User: Here is the target, a carrier domain-containing protein from Bacteroidota: MQHRKRIAIYRALRKLGVPRDEITLASKFNKDLHFDEKDWICLLFLVESRLNISIDDAEIHPSDSIRDFVQLIEMGSQQKSFKS

And here is the starting nanobody, numbered sequentially along its chain: EVQLLESGGGLVQPGGSLRLSCAASGRISSFALMAWFRQAPGKERELVSEIDNGGSTSYADSVKGRFTISRDNSKNTLYLQMNSLKPEDTAVYYCNAAELSENDVIEYWGQGTLVTVSS

This is the structural model for those sequences.
């Protein structure tokens, strides 16, 4: 269910300590949430393991918003196959 | 405890419009994210639209340009305006709200309102 993907993302952000008032669809990972490389690694691990999916790191950009990340998760989940 | 109650569903002809409402017993300003989902017979529940505490919105591709989500904090109500309805929009529509707690997310669901689009 697509609902579980959105909730898994928000739960992962809370587990990483992102303040609840900073968790908005418009929030930018670098500008607003100040994610560094280790924060991204942790976020991806939490989301991949909870949803049992694989996320292509090459499609993640530090300037992405939470909305962009949600869209990536839905798109990657639907396609499953990637170019090698 | 928060309760969500949907209304505004019904039978409508293709091309018609409906406006769904979701009344909350708690303050909707406390929810980080509110959303409309729908479930057609034999299908998984799918996200239709969502709106966050800051007013940012998103829509499933299948409803973009036809549906509009909005919230009115003073009336404690979430809305879904559905225009240009198609038979494929036939589903039970559910209101959803997500409250962020210390280390978790607490979800609330309404019981749903049926929308039927048929000629």
């Amino acid at each position: 269910m697509q609902h579980r993907k959105r909730i898994a993302i928000y739960r992962a952000l809370r587990k990483l300590g992102v303040p609840r008032d900073e968790i908005t669809l418009a929030s930018k990972f670098n500008k607003d949430l100040h994610f560094d490389e280790k924060d991204w690694i942790c976020l991806l691990f939490l989301v991949e393991s909870r949803l049992n999916i694989s996320i292509d790191d090459a499609e993640i950009h530090p300037s992405d918003s939470i909305r962009d990340f949600v869209q990536l998760i839905e798109m990657g989940s639907q396609q499953k196959s990637f170019k090698s | 405890e928060v309760q969500l109650l949907e209304s505004g569903g019904g039978l409508v002809q293709p091309g018609g419009s409906l406006r769904l409402s979701c009344a909350a017993s708690g303050r909707i300003s406390s929810f980080a994210l509110m959303a409309w989902f729908r479930q057609a017979p034999g299908k998984e529940r799918e996200l239709v639209s969502e709106i966050d505490n800051g007013g940012s919105t998103s829509y499933a591709d299948s409803v973009k340009g036809r549906f509009t989500i909005s919230r009115d904090n003073s009336k404690n109500t979430l809305y879904l305006q559905m225009n240009s309805l198609k038979p494929e929009d036939t589903a039970v529509y559910y209101c959803n709200a997500a409250e962020l707690s210390e280390n978790d997310v607490i979800e609330y669901w309404g019981q749903g309102t049926l929308v039927t689009v048929s000629s």

How does it sit?

Advisor: It lies against a helical, arginine-rich face. The binder's CDR3 follows the helix: E107 meets the target's H3 and I7, V105 rests on I7, Y10 and R11, D104 forms a salt bridge with R11, and L100 lies against R14, R20 and I23. From CDR2, E50 pairs with the target's R6 and D52 contacts a loop at T24 and L25. These structures, and every gain, loss or tie, are computational estimates rather than measurements.

User: What does the binder mutation E102D do?

Advisor: It is computed to be neutral, so the starting design remains the parent. In CDR3, E102 hydrogen-bonds through backbone to the target's R14, while the shorter D102 only grazes it, apparently at little cost.

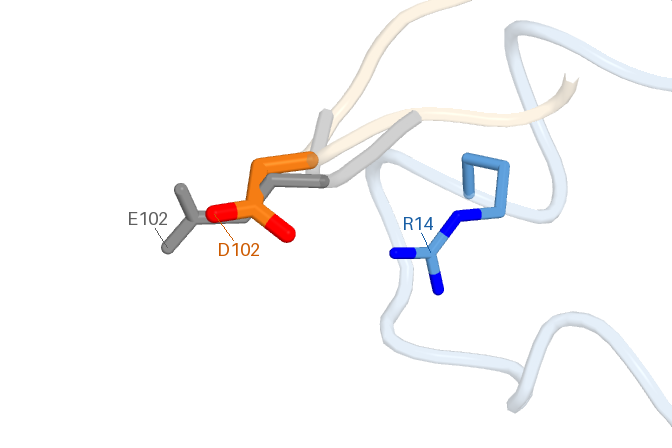
E102D beside the target's R14, with the old side chain in gray, the new one in orange and target residues in blue. These views use one predicted model apiece and draw its polar contacts as dashes; the text goes by what most predictions agree on, which may be fewer bonds.

User: And S101K with E107Q, both in CDR3?

Advisor: No real change is predicted, and neither is kept. K101 retains serine's backbone hydrogen bond to the target's R14. Q107 gives up glutamate's hydrogen bond to the target's H3 and only brushes H3 and I7.

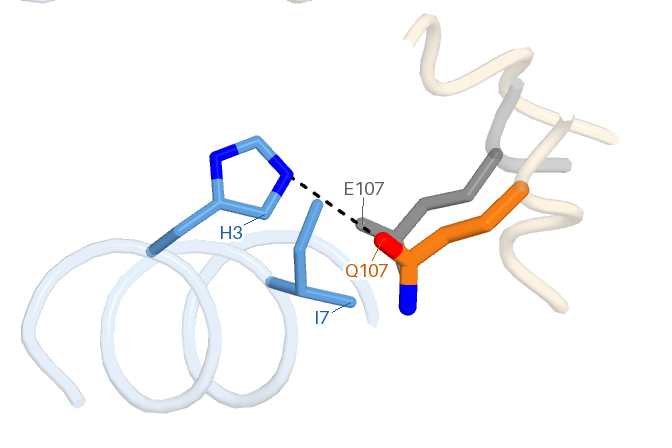
E107Q with the target's H3 and I7.

User: What about D52E with S101P?

Advisor: This candidate is expected to bind about as well as the parent, which stays. E52 still bonds to the target's L25 backbone but leaves T24. P101 keeps the backbone bond to the target's R14, though the neighboring L100 and E102 lose theirs to R20 and R14.

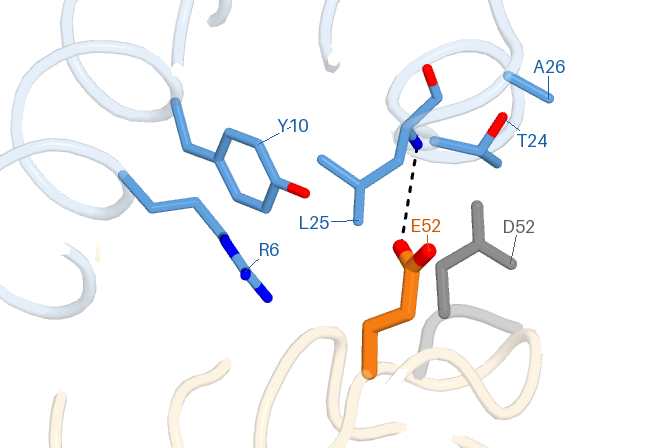
D52E amid the target's R6, Y10, T24, L25 and A26.

User: How do L33G and E50G fare?

Advisor: They give a predicted loss and are dropped. L33, in CDR1, covers the target's R6 and Y10, and E50 pairs with R6. The candidate has no reliable placement, plausibly because two glycines strip away the side chains around that arginine.

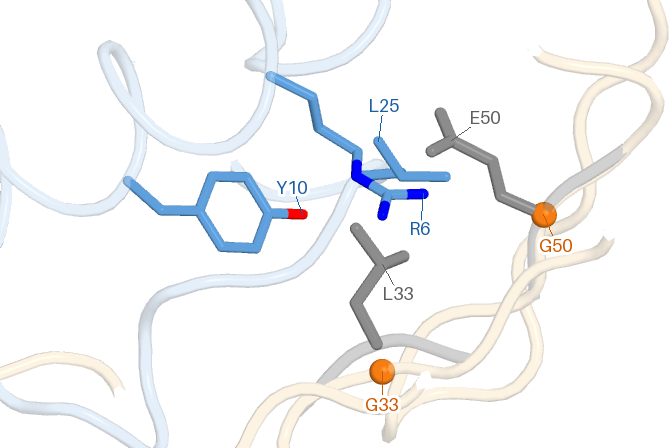
L33G and E50G laid onto the parent's pose, near the target's R6, Y10 and L25.

User: And E50G with L100D?

Advisor: That pair is computed to be unfavorable, and the parent stands. No dependable pose emerges. The salt bridge to the target's R6 is removed, and a short, charged aspartate may poorly replace leucine against R14, R20 and I23. Either mutation could be responsible.

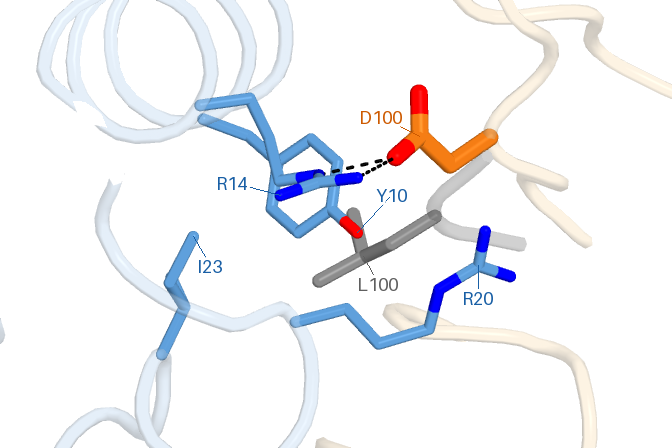
L100D with the target's Y10, R14, R20 and I23.

User: What happens with E102D and N103G together?

Advisor: They bring a predicted gain and make the new parent. D102 now forms salt bridges with the target's R14 and R20, replacing a backbone bond, although D52 loses its bond to L25. Position 103 only skims the target before and after. Since E102D alone is neutral, glycine's flexibility probably lets the loop turn the aspartate toward the arginines.

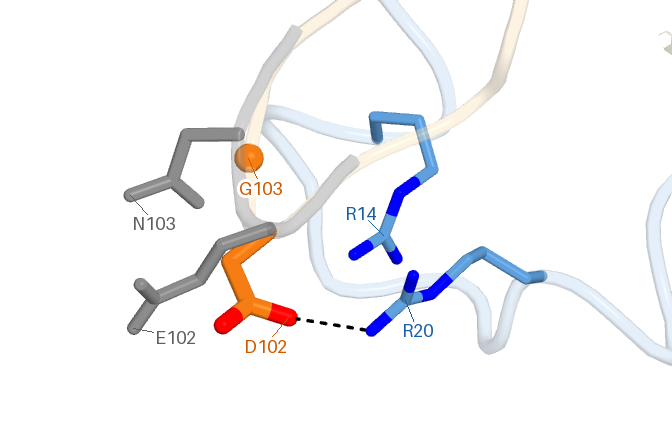
E102D and N103G by the target's R14 and R20.

User: What about D52T with G103N?

Advisor: A large loss is predicted, so both are discarded. D52 and G103 contact the target only lightly, and the candidate's pose is uncertain, so contacts explain little. Restoring asparagine may restrict the loop, while threonine removes a negative charge near the target's R6.

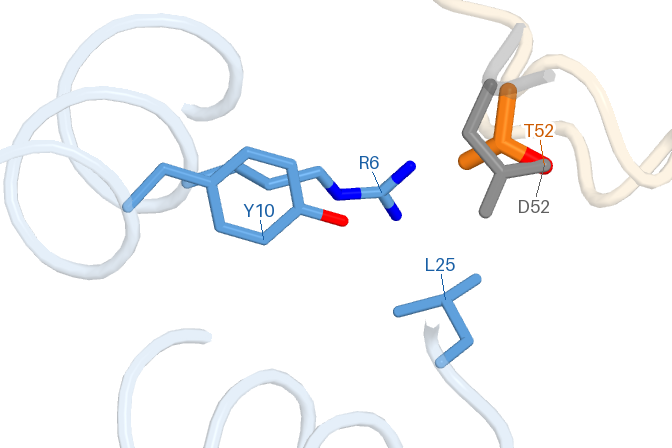
D52T laid onto the parent's pose, with the target's R6, Y10 and L25.

User: And N96Q with E107Y, at the base of CDR3?

Advisor: This is expected to be a much weaker binder and is set aside. In the parent, N96 has no lasting target contact and E107 rests on the target's I7. The larger side chains may crowd this spot, but without a trustworthy pose that is conjecture.

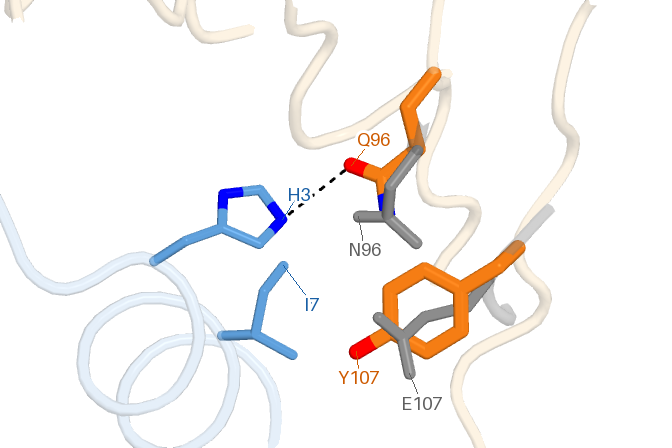
N96Q and E107Y near the target's H3 and I7.

User: How about G103I and D104L?

Advisor: They are computed to be unfavorable, leaving the parent unchanged. Leucine cannot make D104's salt bridge to the target's R11, and branched isoleucine cannot bend the backbone as glycine can. Both could matter, though the candidate has no clear placement.

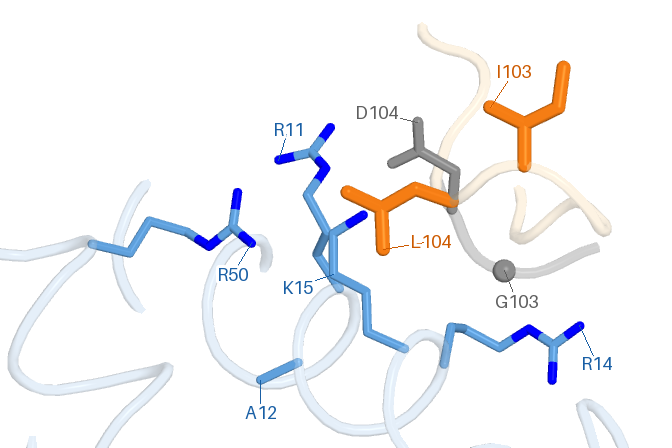
G103I and D104L laid onto the parent's pose, among the target's R11, A12, R14, K15 and R50.

User: What do Y59M and G103N give?

Advisor: A predicted loss, so neither carries forward. Position 59, in CDR2, makes no steady contact either way, and N103, like glycine, only skims the target's R14 and K15. Contacts don't explain the result, but it fits a loop that prefers glycine.

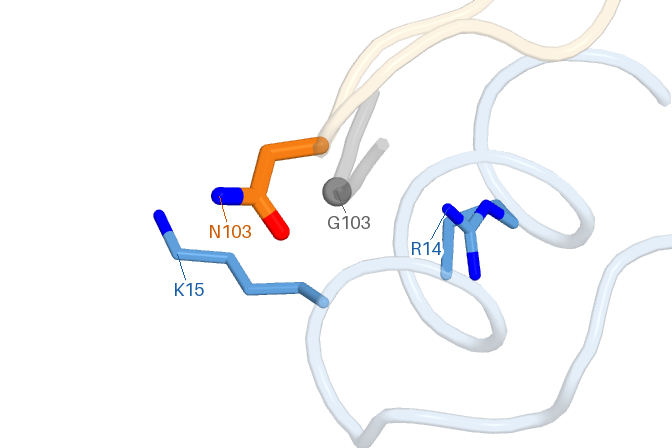
G103N beside the target's R14 and K15.

User: And S58T with D104E?

Advisor: The candidate is expected to be a weaker binder and is not kept. T58, in CDR2, gains a hydrogen bond to the target's R67, and E104 still pairs with R11. However, D102 loses its salt bridge to R20 and V105 its backbone bond to R11. The longer acid may displace CDR3, outweighing new bonds from D52 and E107.

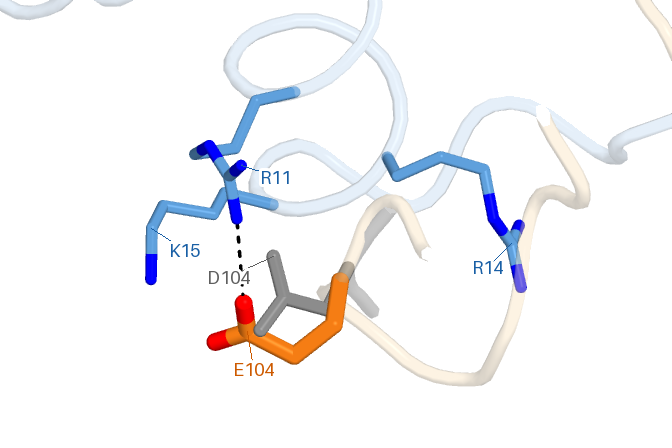
D104E with the target's R11, R14 and K15.

User: What about D52E with S56E, both in CDR2?

Advisor: These are computed to be favorable, and the candidate becomes the parent. D52 and S56 only graze the target. E52 forms a salt bridge with the target's R6, hydrogen-bonds to Y10 and lies against Y10 and L25, while E56 rests on L25 and pairs with R67. The binder's E50 also moves clear of the target's like-charged E74. Glutamate's reach seems to suit these arginines, though the credit belongs to the pair.

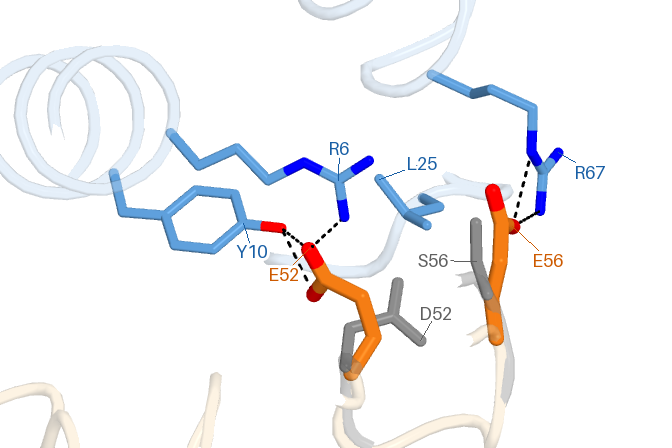
D52E and S56E with the target's R6, Y10, L25 and R67.

User: How do D102E and G103S fare?

Advisor: They produce a predicted loss, and the parent holds. D102's salt bridge to the target's R14 gives way to a backbone bond, while S103 stays at the fringe. Even a small side chain at 103 may disturb the turn, but the longer acid could also be responsible.

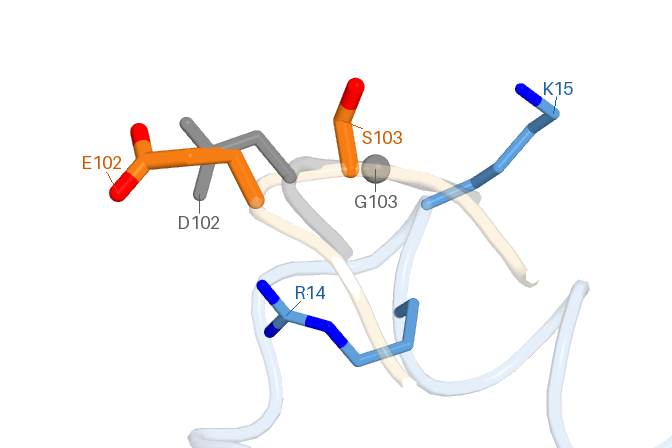
D102E and G103S near the target's R14 and K15.

User: And N96T with E107L?

Advisor: That combination is computed to be strongly unfavorable and is dropped. In this parent, N96 and E107 both hydrogen-bond to the target's H3. Leucine cannot do so and threonine may not reach, which could explain why no convincing pose is found.

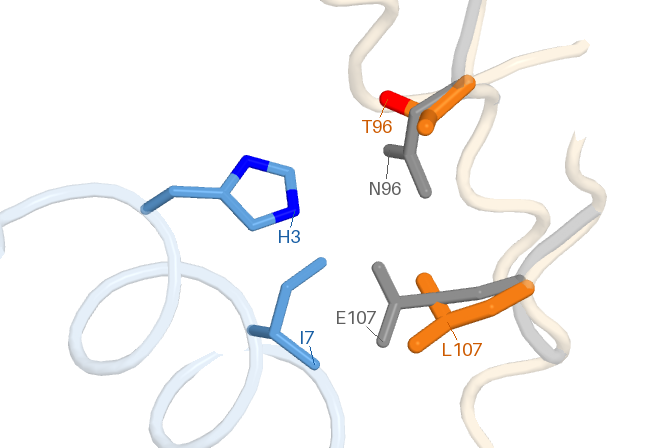
N96T and E107L laid onto the parent's pose, by the target's H3 and I7.

User: What does E50L do alone?

Advisor: It gives a predicted gain and is carried forward. E50 hydrogen-bonds to the target's H3 in the parent, whereas L50 nestles against Q2 and H3; E107 also loses its bond to H3. With E52 now pairing with the target's R6, position 50 seems to need bulk more than charge. Leucine supplies that, unlike the glycine in earlier candidates.

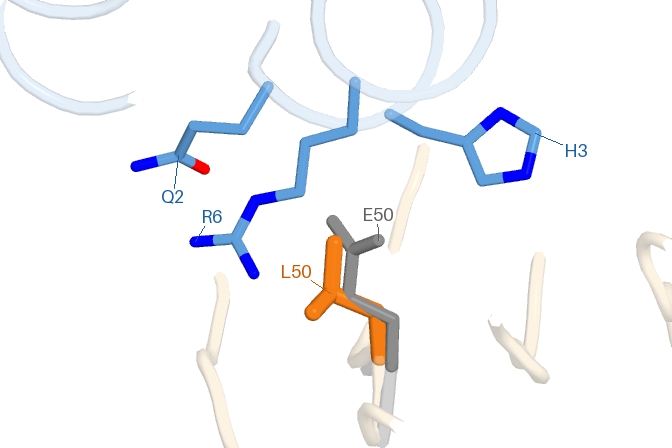
E50L with the target's Q2, H3 and R6.

User: What about A35Y with G103Q?

Advisor: A much weaker binder is expected, so the parent stays. A35, in CDR1, sits just by the target's H3, where a tyrosine ring may not fit, and glutamine again replaces the flexible glycine. With the pose unresolved, both explanations are tentative.

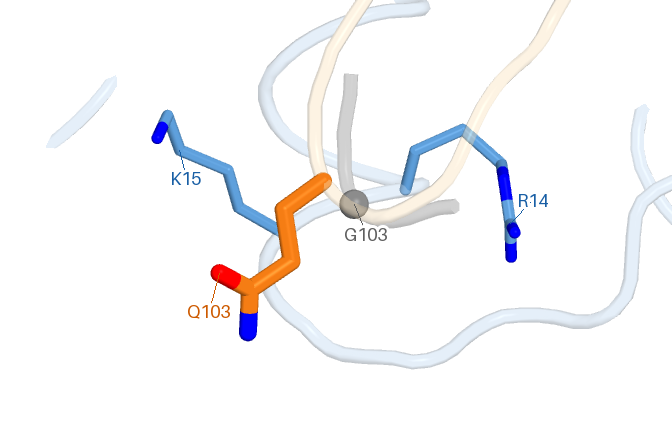
G103Q near the target's R14 and K15.

User: And I28T with S101G?

Advisor: They are computed to be favorable, giving a new parent. Position 28, in CDR1, has no steady target contact either way, and G101 keeps the backbone bond to the target's R14. Elsewhere, L50 gains contact with R6 and E107 with I7, while the binder's A32 leaves Y10. The mutated residues' own contacts don't explain the gain, though a subtle reseating might.

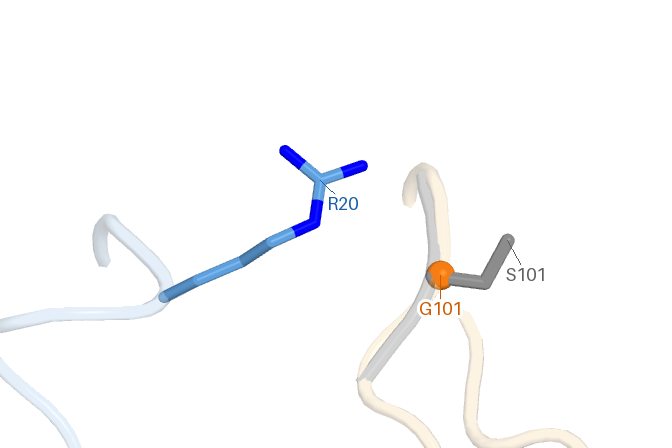
S101G with the target's R20.

User: How does S58E do?

Advisor: It is computed to be neutral and is not adopted. Serine's hydrogen bond to the target's Q2 is exchanged for contact with M1 and a salt bridge to R6. The glutamate also approaches the target's E74, so repulsion may cancel the attraction.

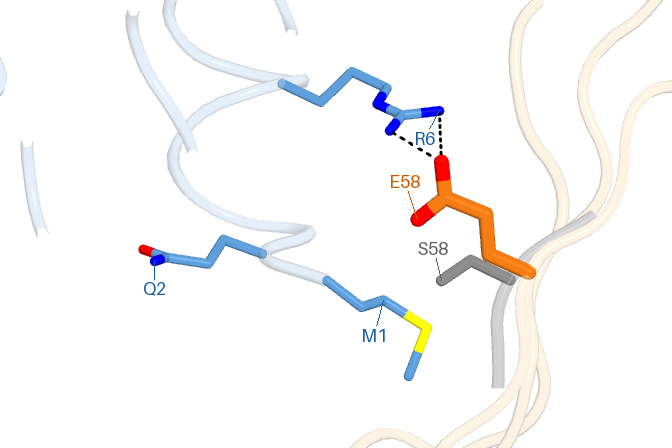
S58E with the target's M1, Q2 and R6.

User: And S30W with S58E?

Advisor: The prediction is a tie, and the parent remains. Position 30, in CDR1, makes no sustained contact as serine or tryptophan. E58 again pairs with the target's R6 while nearing E74, and L50 loses contact with H3 and R6.

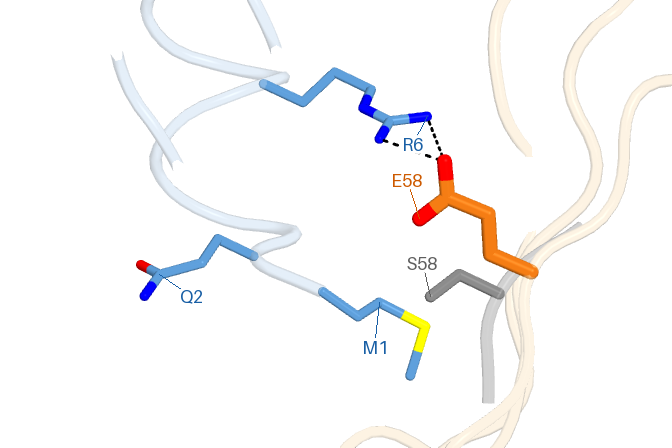
S58E in the double mutant, with the target's M1, Q2 and R6.

User: Which design comes out best, and what does this target want?

Advisor: The best carries I28T, E50L, D52E, S56E, S101G, E102D and N103G: EVQLLESGGGLVQPGGSLRLSCAASGRTSSFALMAWFRQAPGKERELVSLIENGGETSYADSVKGRFTISRDNSKNTLYLQMNSLKPEDTAVYYCNAAELGDGDVIEYWGQGTLVTVSS

It is expected to be a much stronger binder than the start, with a moderately confident predicted interface.

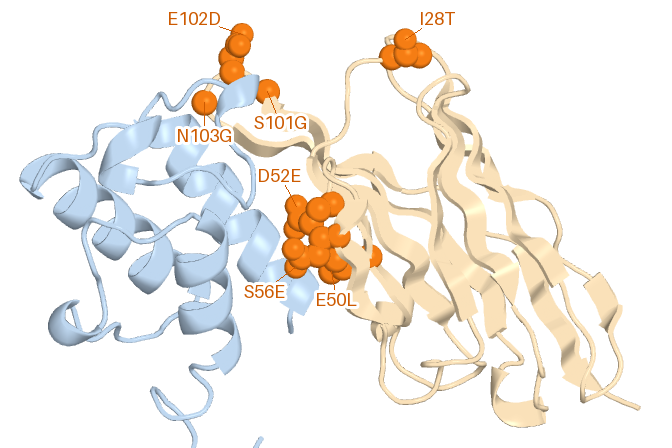
The final complex, with the target in pale blue, the binder in pale orange and side chains that differ from the start as orange spheres.

The predictions favor acids that reach the target's arginines: the binder's E52 for R6, E56 for R67 and D104 for R11. D102 pairs with R14 in earlier parents, but that bridge is not among the final design's main contacts.

They also favor nonpolar side chains alongside those charges: L33 and L50 around the target's H3, L100 against R14, R20 and I23, and V105 over I7, Y10 and R11. The polar N96 supplies a hydrogen bond to H3. Position 101 bonds through backbone with every side chain tried, while glycine appears to suit 103.

The mutations to avoid are mostly known from pairs, so individual blame is uncertain. Predicted losses accompany replacing G103 or D104, cutting 33 and 50 down to glycine, charging 100, enlarging 35, or changing 96 and 107 together. An extra acid near the target's E74 brings no predicted gain, even when it forms a salt bridge.